Designing a helical minibinder against a DjlA N-terminal domain

The target is a co-chaperone DjlA N-terminal domain-containing protein from a Myxococcales bacterium. Its site is mostly helical, with some contribution from loops, including the one at the N terminus.

Target sequence: MHDLYEGIELSKGQTEWICRGLLDLAAVDGIHENEYALIGEFYASSGGDPGDLSSLEGKFDLKAAAAALSAGGEAAVEAFLISCYLLIYADGNHSDPERKRIGEYADAFGISAEGLSKLHLKARLYLLEMLAAGLRNKDAVREVAGAELGLSADEIAGSMTKED

Starting binder: MSRLARRLRRRAYRRVRRFLAENDLTAKEILQFVVNIFIILLALIFLARNREEGAGEEEEEEEEEEAEEELEERLEEVEEEFEQ

The two are predicted to dock like this:
């Protein structure tokens, strides 16, 4: 498995808090059916019933979430923030309100702006690897990565040269 | 690296390549499609890893088959959303 979540173990309670948070983020611009389904997959990974996912809506108390996700270290917090960025790209709606909300999560969790930027870059570089695996046309990969992931030409070249 | 994770990734990538070759998607749609597939893949790999650590060989095979079937079902659902 790719290193994005390597070495991270989440308790059932932490997974539930992550799902509450992802629902909170999706609600910023209105929850789409596809987003709901994706969050349901994460909920199911903890043994949750995806049919009960709606019961988690509106229950993301940021202070309580920070305490629960920070238990035992920063790994669960980082998993949550990375998942937030993946969700944004999944719906194709990279809105300023969504990015602002993620910043609010990071502030509440004690993650610096620099730390958050590194997590965002990590998510984008991982998606570039997935695109390269799914598309054979390197020019198309570069175009998508530049246009949709906001990666610089240097970041794209550096990553793709290693994977060549 | 988990044997199941490699099998799921390989199957997902093959299907992604086929679907993208058969459909004329915009750059935005390609990213959305790939990210959707990746999230499903992560969830299924996490589910299988967290539930079946320490399981017997026979039970492990049954759960791997269930994970692969769920992947196929979810891939079909995603593909239907992006069909031209």
């Amino acid at each position: 498995m790719h290193d994005l979540y390597e070495g991270i173990e989440l308790s059932k309670g932490q997974t539930e808090w992550i799902c509450r948070g992802l629902l909170d983020l999706a609600a910023v611009d209105g929850i789409h059916e596809n987003e709901y389904a994706l969050i349901g997959e994460f909920y199911a990974s903890s043994g949750g019933d995806p049919g009960d996912l709606s019961s988690l809506e509106g229950k993301f108390d940021l202070k309580a979430a920070a305490a629960a996700l920070s238990a035992g270290g920063e790994a669960a917090v980082e998993a949550f923030l990375i998942s937030c960025y993946l969700l944004i790209y999944a719906d194709g709606n990279h809105s300023d309100p969504e990015r602002k909300r993620i910043g609010e999560y990071a502030d509440a969790f004690g993650i610096s702006a620099e730390g958050l930027s590194k997590l965002h870059l990590k998510a984008r570089l991982y998606l570039l690897e997935m695109l390269a695996a799914g598309l054979r046309n390197k020019d198309a990969v570069r175009e998508v990565a530049g246009a949709e992931l906001g990666l610089s030409a240097d970041e794209i070249a550096g990553s793709m040269t290693k994977e060549d | 690296m988990s044997r199941l994770a490699r099998r799921l990734r390989r199957r997902a990538y093959r299907r992604v390549r086929r679907f993208l070759a058969e459909n004329d998607l915009t750059a935005k749609e390609i990213l959305q499609f790939v990210v959707n597939i990746f999230i499903i893949l992560l969830a299924l790999i996490f589910l299988a890893r967290n539930r079946e650590e320490g399981a017997g060989e026979e039970e492990e095979e049954e759960e791997e088959e269930e994970a692969e079937e769920e992947l196929e079902e979810r891939l079909e659902e995603v593909e239907e959303e992006f069909e031209q």

The binder has three helices and meets the target mainly through helix 2. All structures and outcomes here come from computer prediction, and none is measured in an experiment. Every edited residue belongs to the binder.

1. Leu31 to Tyr and Gln32 to Glu, both in helix 2, are predicted to impair binding relative to the starting design. Leu31 originally lies against the target's Leu131, Glu148 and Leu149, while Gln32 hydrogen bonds to the backbone of target Asp91. The variant cannot be placed reliably. Tyrosine may be too bulky, or glutamate may be repelled by the aspartate.

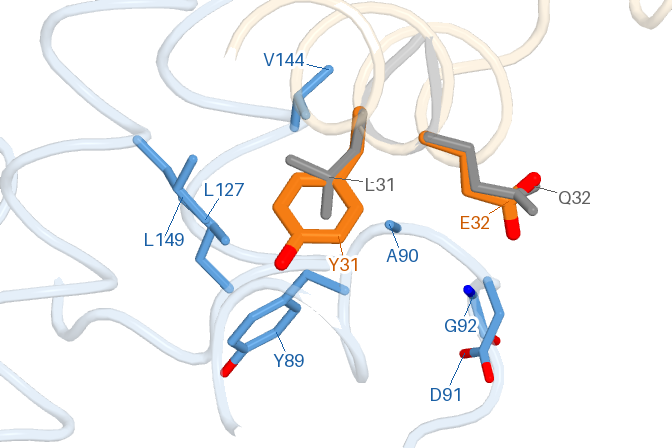
Leu31 to Tyr and Gln32 to Glu, overlaid on the earlier pose near target Asp91 and Leu149, with old side chains gray, new ones orange and target residues blue. These views use one predicted model apiece and draw its polar contacts as dashes; the text goes by what most predictions agree on, which may be fewer bonds.

2. Lys28 to His, Leu31 to Asp and Arg49 to Leu, all in helix 2, are disfavored by the calculation. In the starting design, Lys28 hydrogen bonds to the backbone of target Gly92, and Arg49 only grazes target Ile8. No dependable pose emerges. Asp31 is a plausible cause, since it would put a negative charge beside the target's leucines and Glu148.

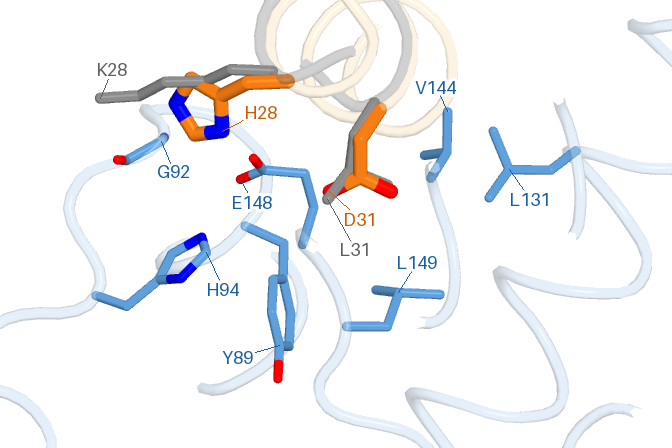
Leu31 to Asp and Lys28 to His, overlaid on the earlier pose near target Gly92, Glu148 and Leu149.

3. Ala5 to Leu in helix 1, with Leu31 to Asn and Arg51 to His in helix 2, is predicted to impair binding. The placement is again uncertain. Neither Ala5 nor Arg51 has a stable target contact to lose, which suggests that even an uncharged polar group is a poor substitute for Leu31. The starting design remains the best so far.

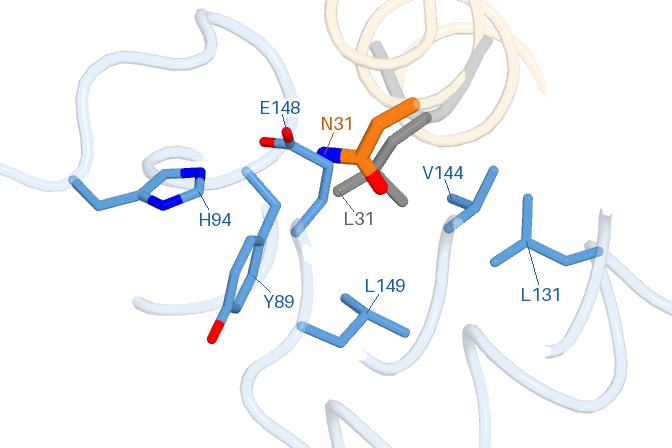
Leu31 to Asn, overlaid on the earlier pose near target Leu131, Glu148 and Leu149.

4. Asn36 to Gln, Leu47 to Gly and Glu53 to Arg, along helix 2, are predicted to improve binding greatly. Asn36 hydrogen bonds to target Asn34 and the Ala90 backbone, whereas the longer Gln36 rests against target Leu38, and binder Gln32 picks up a bond to Ala90. Gly47 gives up most of leucine's contact with target Ser45, and Arg53 has no consistent partner. The helix may seat better, though these contacts do not readily explain so large a gain. All three edits carry forward.

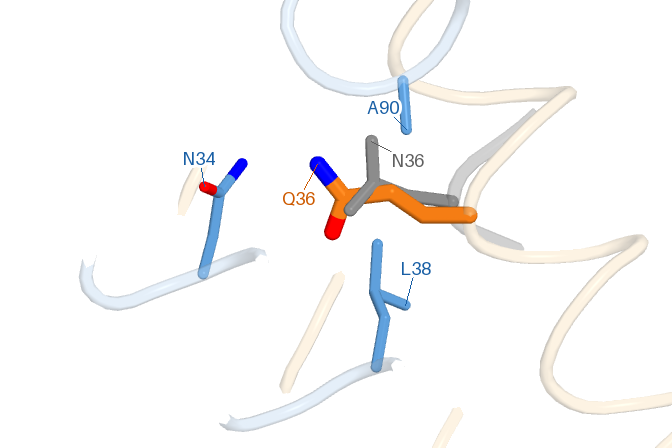
Asn36 to Gln, with target Asn34, Leu38 and Ala90.

5. The calculation favors Val16 to Met in helix 1 with Gln32 to Ile in helix 2. Valine only brushes the target's Met130 and Gly134, but the longer, flexible methionine settles against both and against Ala133. Ile32 trades hydrogen bonds to the target's Ala90 and Asp91 backbone for contact with Gly92. Better helix 1 packing may outweigh that loss. Both edits are kept.

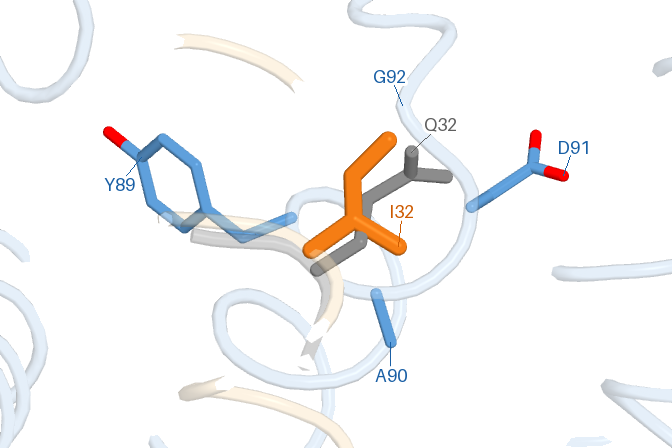
Gln32 to Ile, with target Ala90, Asp91 and Gly92.

6. Val35 to Ile, Ile37 to Leu and Phe38 to Leu, in the middle of helix 2, are strongly disfavored by the calculation. Position 37 still meets target Met130, but Ile35 loses target Leu86 and Leu38 of the binder loses target Leu127. Binder Lys28 also gives up its backbone hydrogen bond. Each swap stays hydrophobic, so shape probably matters here, with leucine filling less space than the aromatic ring.

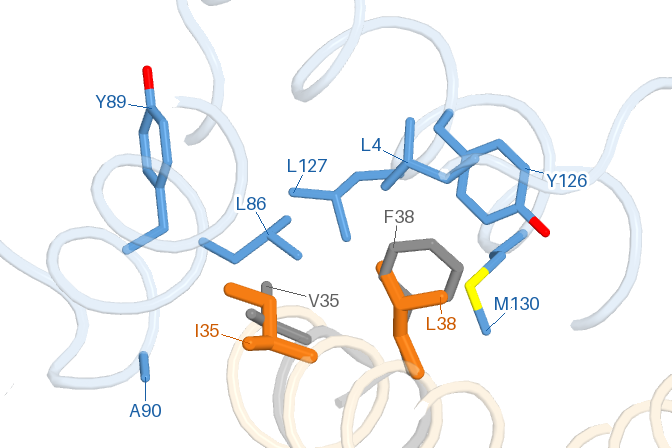
Phe38 to Leu and Val35 to Ile, with target Leu86, Tyr126, Leu127 and Met130.

7. Val35 to Ala and Leu42 to Ala in helix 2, plus Glu70 to Arg in helix 3, are predicted to improve binding. Ala35 keeps the target's Tyr89, Ala90 and Leu127 while releasing Leu86, and Ala42 keeps target Tyr5 while releasing Leu4. Arg70 replaces a like-charge pairing with a salt bridge to target Glu41. Binder Gln36 now hydrogen bonds to the target's Ala90 backbone. Charge matching and a closer fit could both contribute, and this becomes the best design so far.

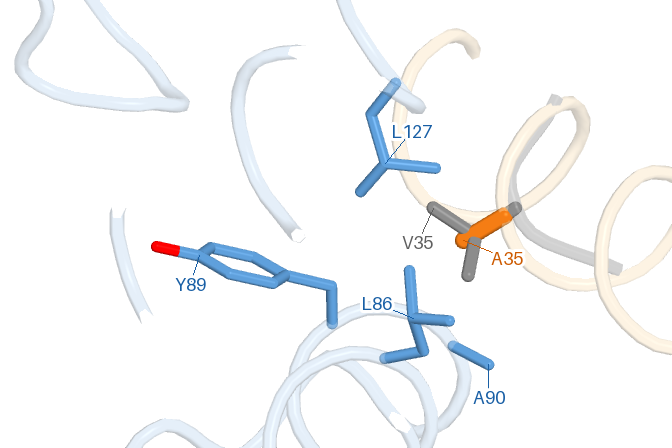
Val35 to Ala, with target Leu86, Tyr89, Ala90 and Leu127.

8. With Val34 to Trp and Gln36 to Thr in helix 2, and Arg70 to Glu in helix 3, the design is predicted to impair binding severely. It has no reliable pose, so the reasons are conjecture. Tryptophan may not fit where valine meets target Met130 and Leu131, threonine may be too short to bond to target Ala90, and glutamate would again face target Glu41.

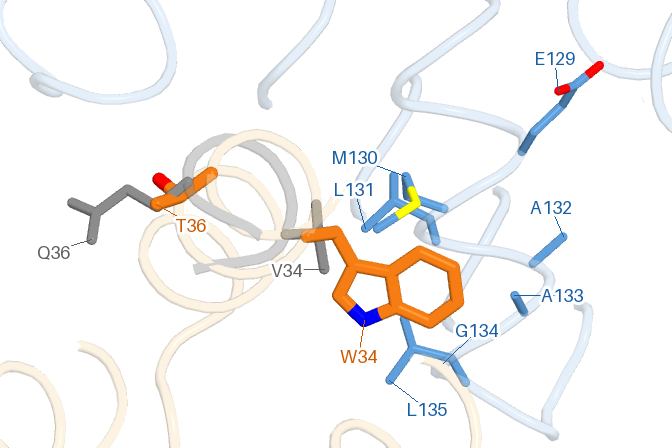
Val34 to Trp and Gln36 to Thr, overlaid on the earlier pose near target Met130 and Leu131.

9. Ile32 to Val and Phe46 to Leu, both in helix 2, leave predicted binding about the same. Position 32 moves from target Gly92 to Ala90. Leu46 retains the target's Tyr5 and Phe42 and exchanges Leu10 for Ser45. These look like even trades, and neither edit is adopted.

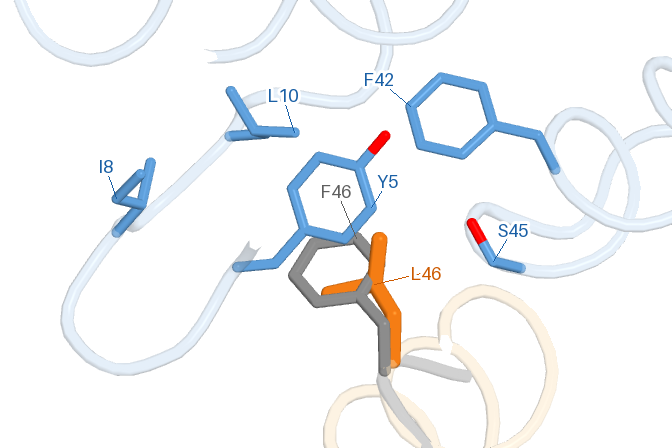
Phe46 to Leu, with target Tyr5, Leu10, Phe42 and Ser45.

10. The calculation is roughly indifferent to Lys28 to Glu, Ile30 to Thr and Ile32 to Thr, early in helix 2. Glu28 loses the bond to target Gly92 and hardly reaches Glu148. Thr30 still meets target Leu135, and Thr32 shifts from target Gly92 to Ala90. These positions seem to tolerate polar groups, but the edits are not retained.

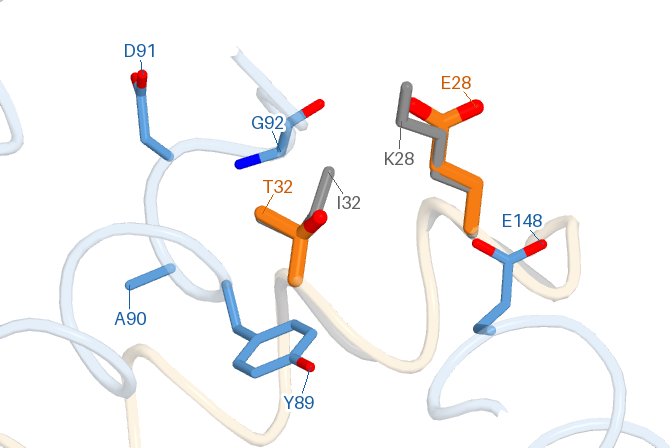
Ile32 to Thr and Lys28 to Glu, with target Ala90, Gly92 and Glu148.

11. Ile32 to Leu and Arg53 to Tyr, in helix 2, make little difference to predicted binding. Leu32 adds target Ala90 to its Gly92 contact, while binder Lys28 loses Gly92. Tyr53 forfeits the salt bridge that arginine makes with target Glu9 in the best design so far. That bridge may be dispensable, or the new packing may offset it. Design 7 stays ahead.

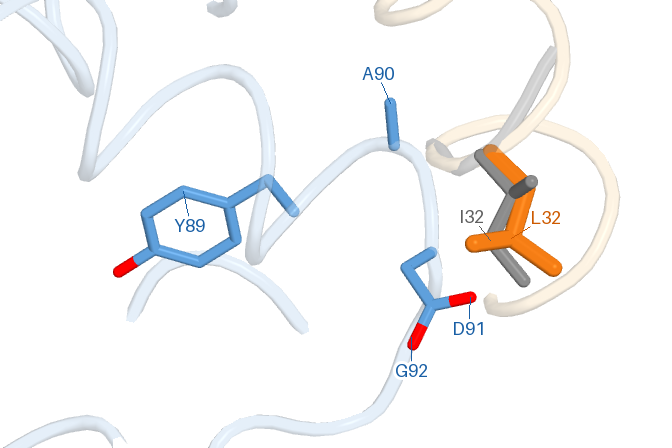
Ile32 to Leu, with target Ala90, Asp91 and Gly92.

12. Ala35 to Trp, Phe38 to Tyr and Ala43 to His, in helix 2, are heavily disfavored by the calculation. Trp35 spreads onto the target's Leu38, Leu86, Tyr126 and Met130, but the binder shifts. Tyr38 loses target Leu4 and Leu86, His43 loses target Phe42, and helix 1 leaves target Met130. The large side chains probably wedge the binder out of place, however many neighbors tryptophan gains.

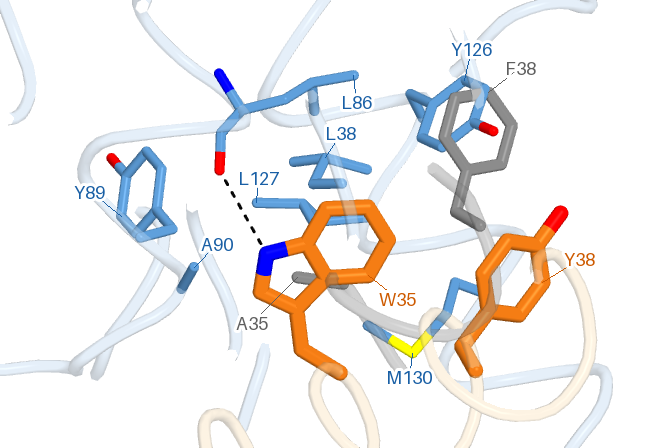
Ala35 to Trp and Phe38 to Tyr, with target Leu38, Leu86, Tyr126 and Met130.

13. Ile32 to Gln and Phe46 to Leu in helix 2, with Glu63 to Ile in helix 3, are predicted to improve binding. The restored Gln32 lies along the target's Ala90, Asp91 and Gly92 and hydrogen bonds to the Asp91 backbone, which isoleucine's side chain cannot do. Leu46 makes the same exchange as in design 9, and position 63 has no lasting target contact before or after. Glutamine is the likeliest contributor, although it is not tested alone. All three edits join the best design so far.

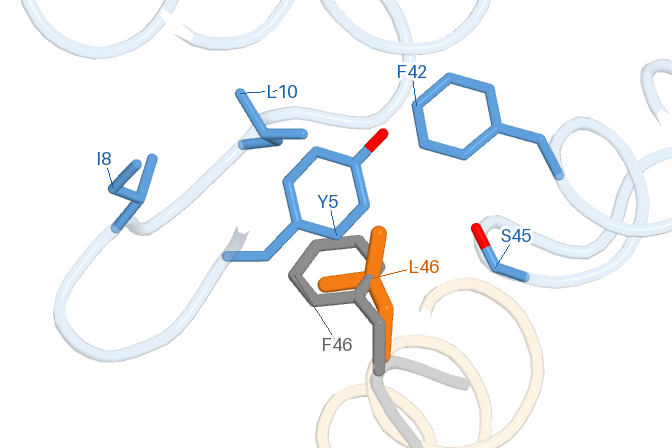
Phe46 to Leu, with target Tyr5, Phe42 and Ser45.

14. The calculation disfavors Leu20 to Met in helix 1, combined with Gln32 to Leu and Ala42 to Tyr in helix 2. Met20 adds target Leu135, and Tyr42 adds target Leu4 and Phe42. However, Leu32 loses the bond to target Asp91, binder Lys28 leaves target Gly92, and binder Leu46 leaves target Tyr5. Lost hydrogen bonds or crowding by the tyrosine could explain the decline.

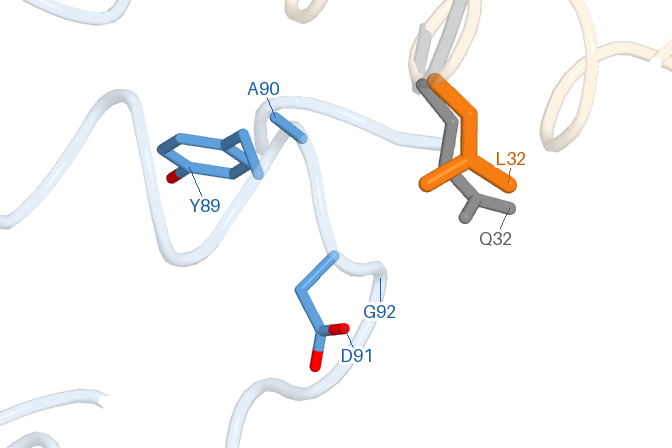
Gln32 to Leu, with target Ala90, Asp91 and Gly92.

15. Leu31 to Phe, Phe38 to Val and Leu44 to Ile, in helix 2, are predicted to impair binding sharply. Positions 31 and 44 keep their partners, while Val38 swaps target Leu4 for Leu127. Binder Ala35 loses target Leu127, and binder Gln36 loses its bond to target Ala90. Valine probably underfills the space, and the larger Phe31 may disturb the seating of the helix.

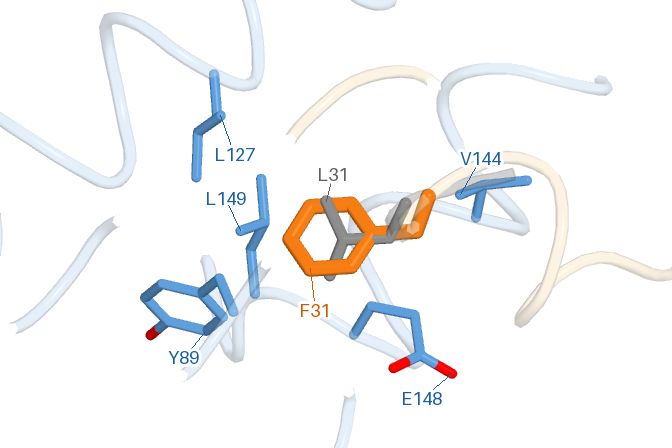
Leu31 to Phe, with target Tyr89, Leu127, Glu148 and Leu149.

16. Lys28 to His, Ala35 to Phe and Gly47 to Ser, in helix 2, are strongly disfavored by the calculation. His28 hydrogen bonds to target Glu148 instead of Gly92, and Ser47 sits closer against target Ser45. Phe35 gains the target's Leu38 and Leu86 but loses Tyr89, and binder Gln32 comes away from target Asp91 and Gly92. As in design 12, a ring at position 35 appears too large.

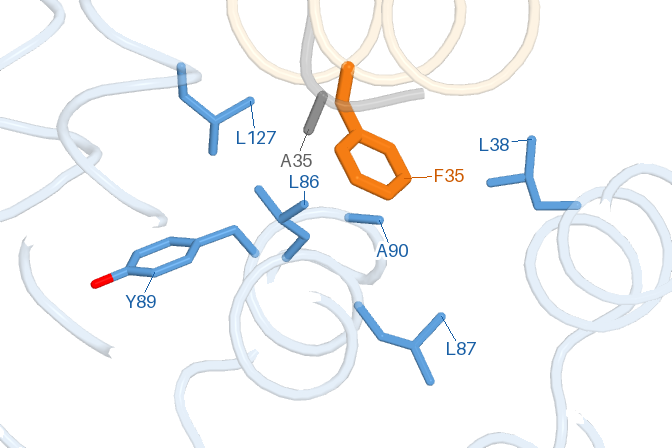
Ala35 to Phe, with target Leu38, Leu86, Tyr89 and Ala90.

Design 13 is the best overall, with a confidently modelled interface and predicted binding far better than the start. It carries Met16, Ala35, Gln36, Ala42, Leu46, Gly47, Arg53, Ile63 and Arg70, with Gln32 back as it began.

Final binder: MSRLARRLRRRAYRRMRRFLAENDLTAKEILQFVAQIFIILAALILGARNRERGAGEEEEEEIEEEAEERLEERLEEVEEEFEQ

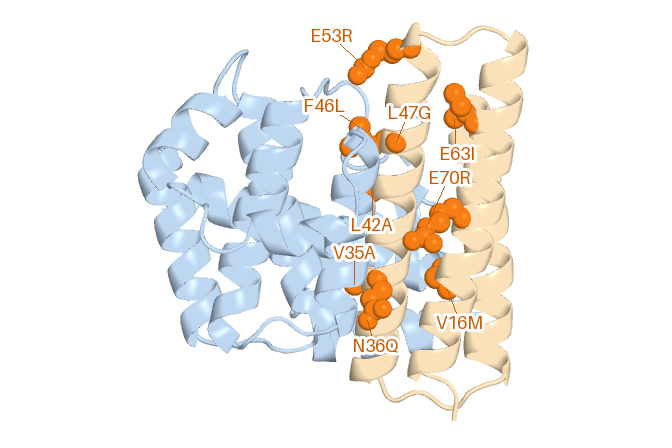
The final complex, with the target pale blue, the binder pale orange and side chains that differ from the start as orange spheres.

Since the edits come in groups, preferences at single positions are inferences. The predictions favor a closely fitted hydrophobic face on binder helix 2: leucine at 31 against target Leu127 and Leu149, valine at 34 against target Met130 and Leu131, a small residue at 35 against target Ala90, and phenylalanine at 38 against target Leu86 and Tyr126. Around that core they favor glutamines at 32 and 36 that bond to the target's Asp91 and Ala90 backbone, methionine at 16 against target Met130, and arginines at 70 and 74 facing target Glu41. Binder positions 28, 30, 46 and 53 appear more forgiving, and 32 accepts several substitutes.

The calculation disfavors designs with polar or aromatic residues at 31, tryptophan at 34, anything larger than valine at 35, or leucine, valine or tyrosine at 38. Negative charge facing target Glu41 also looks unhelpful, and extra bulk is best avoided wherever it displaces neighboring contacts.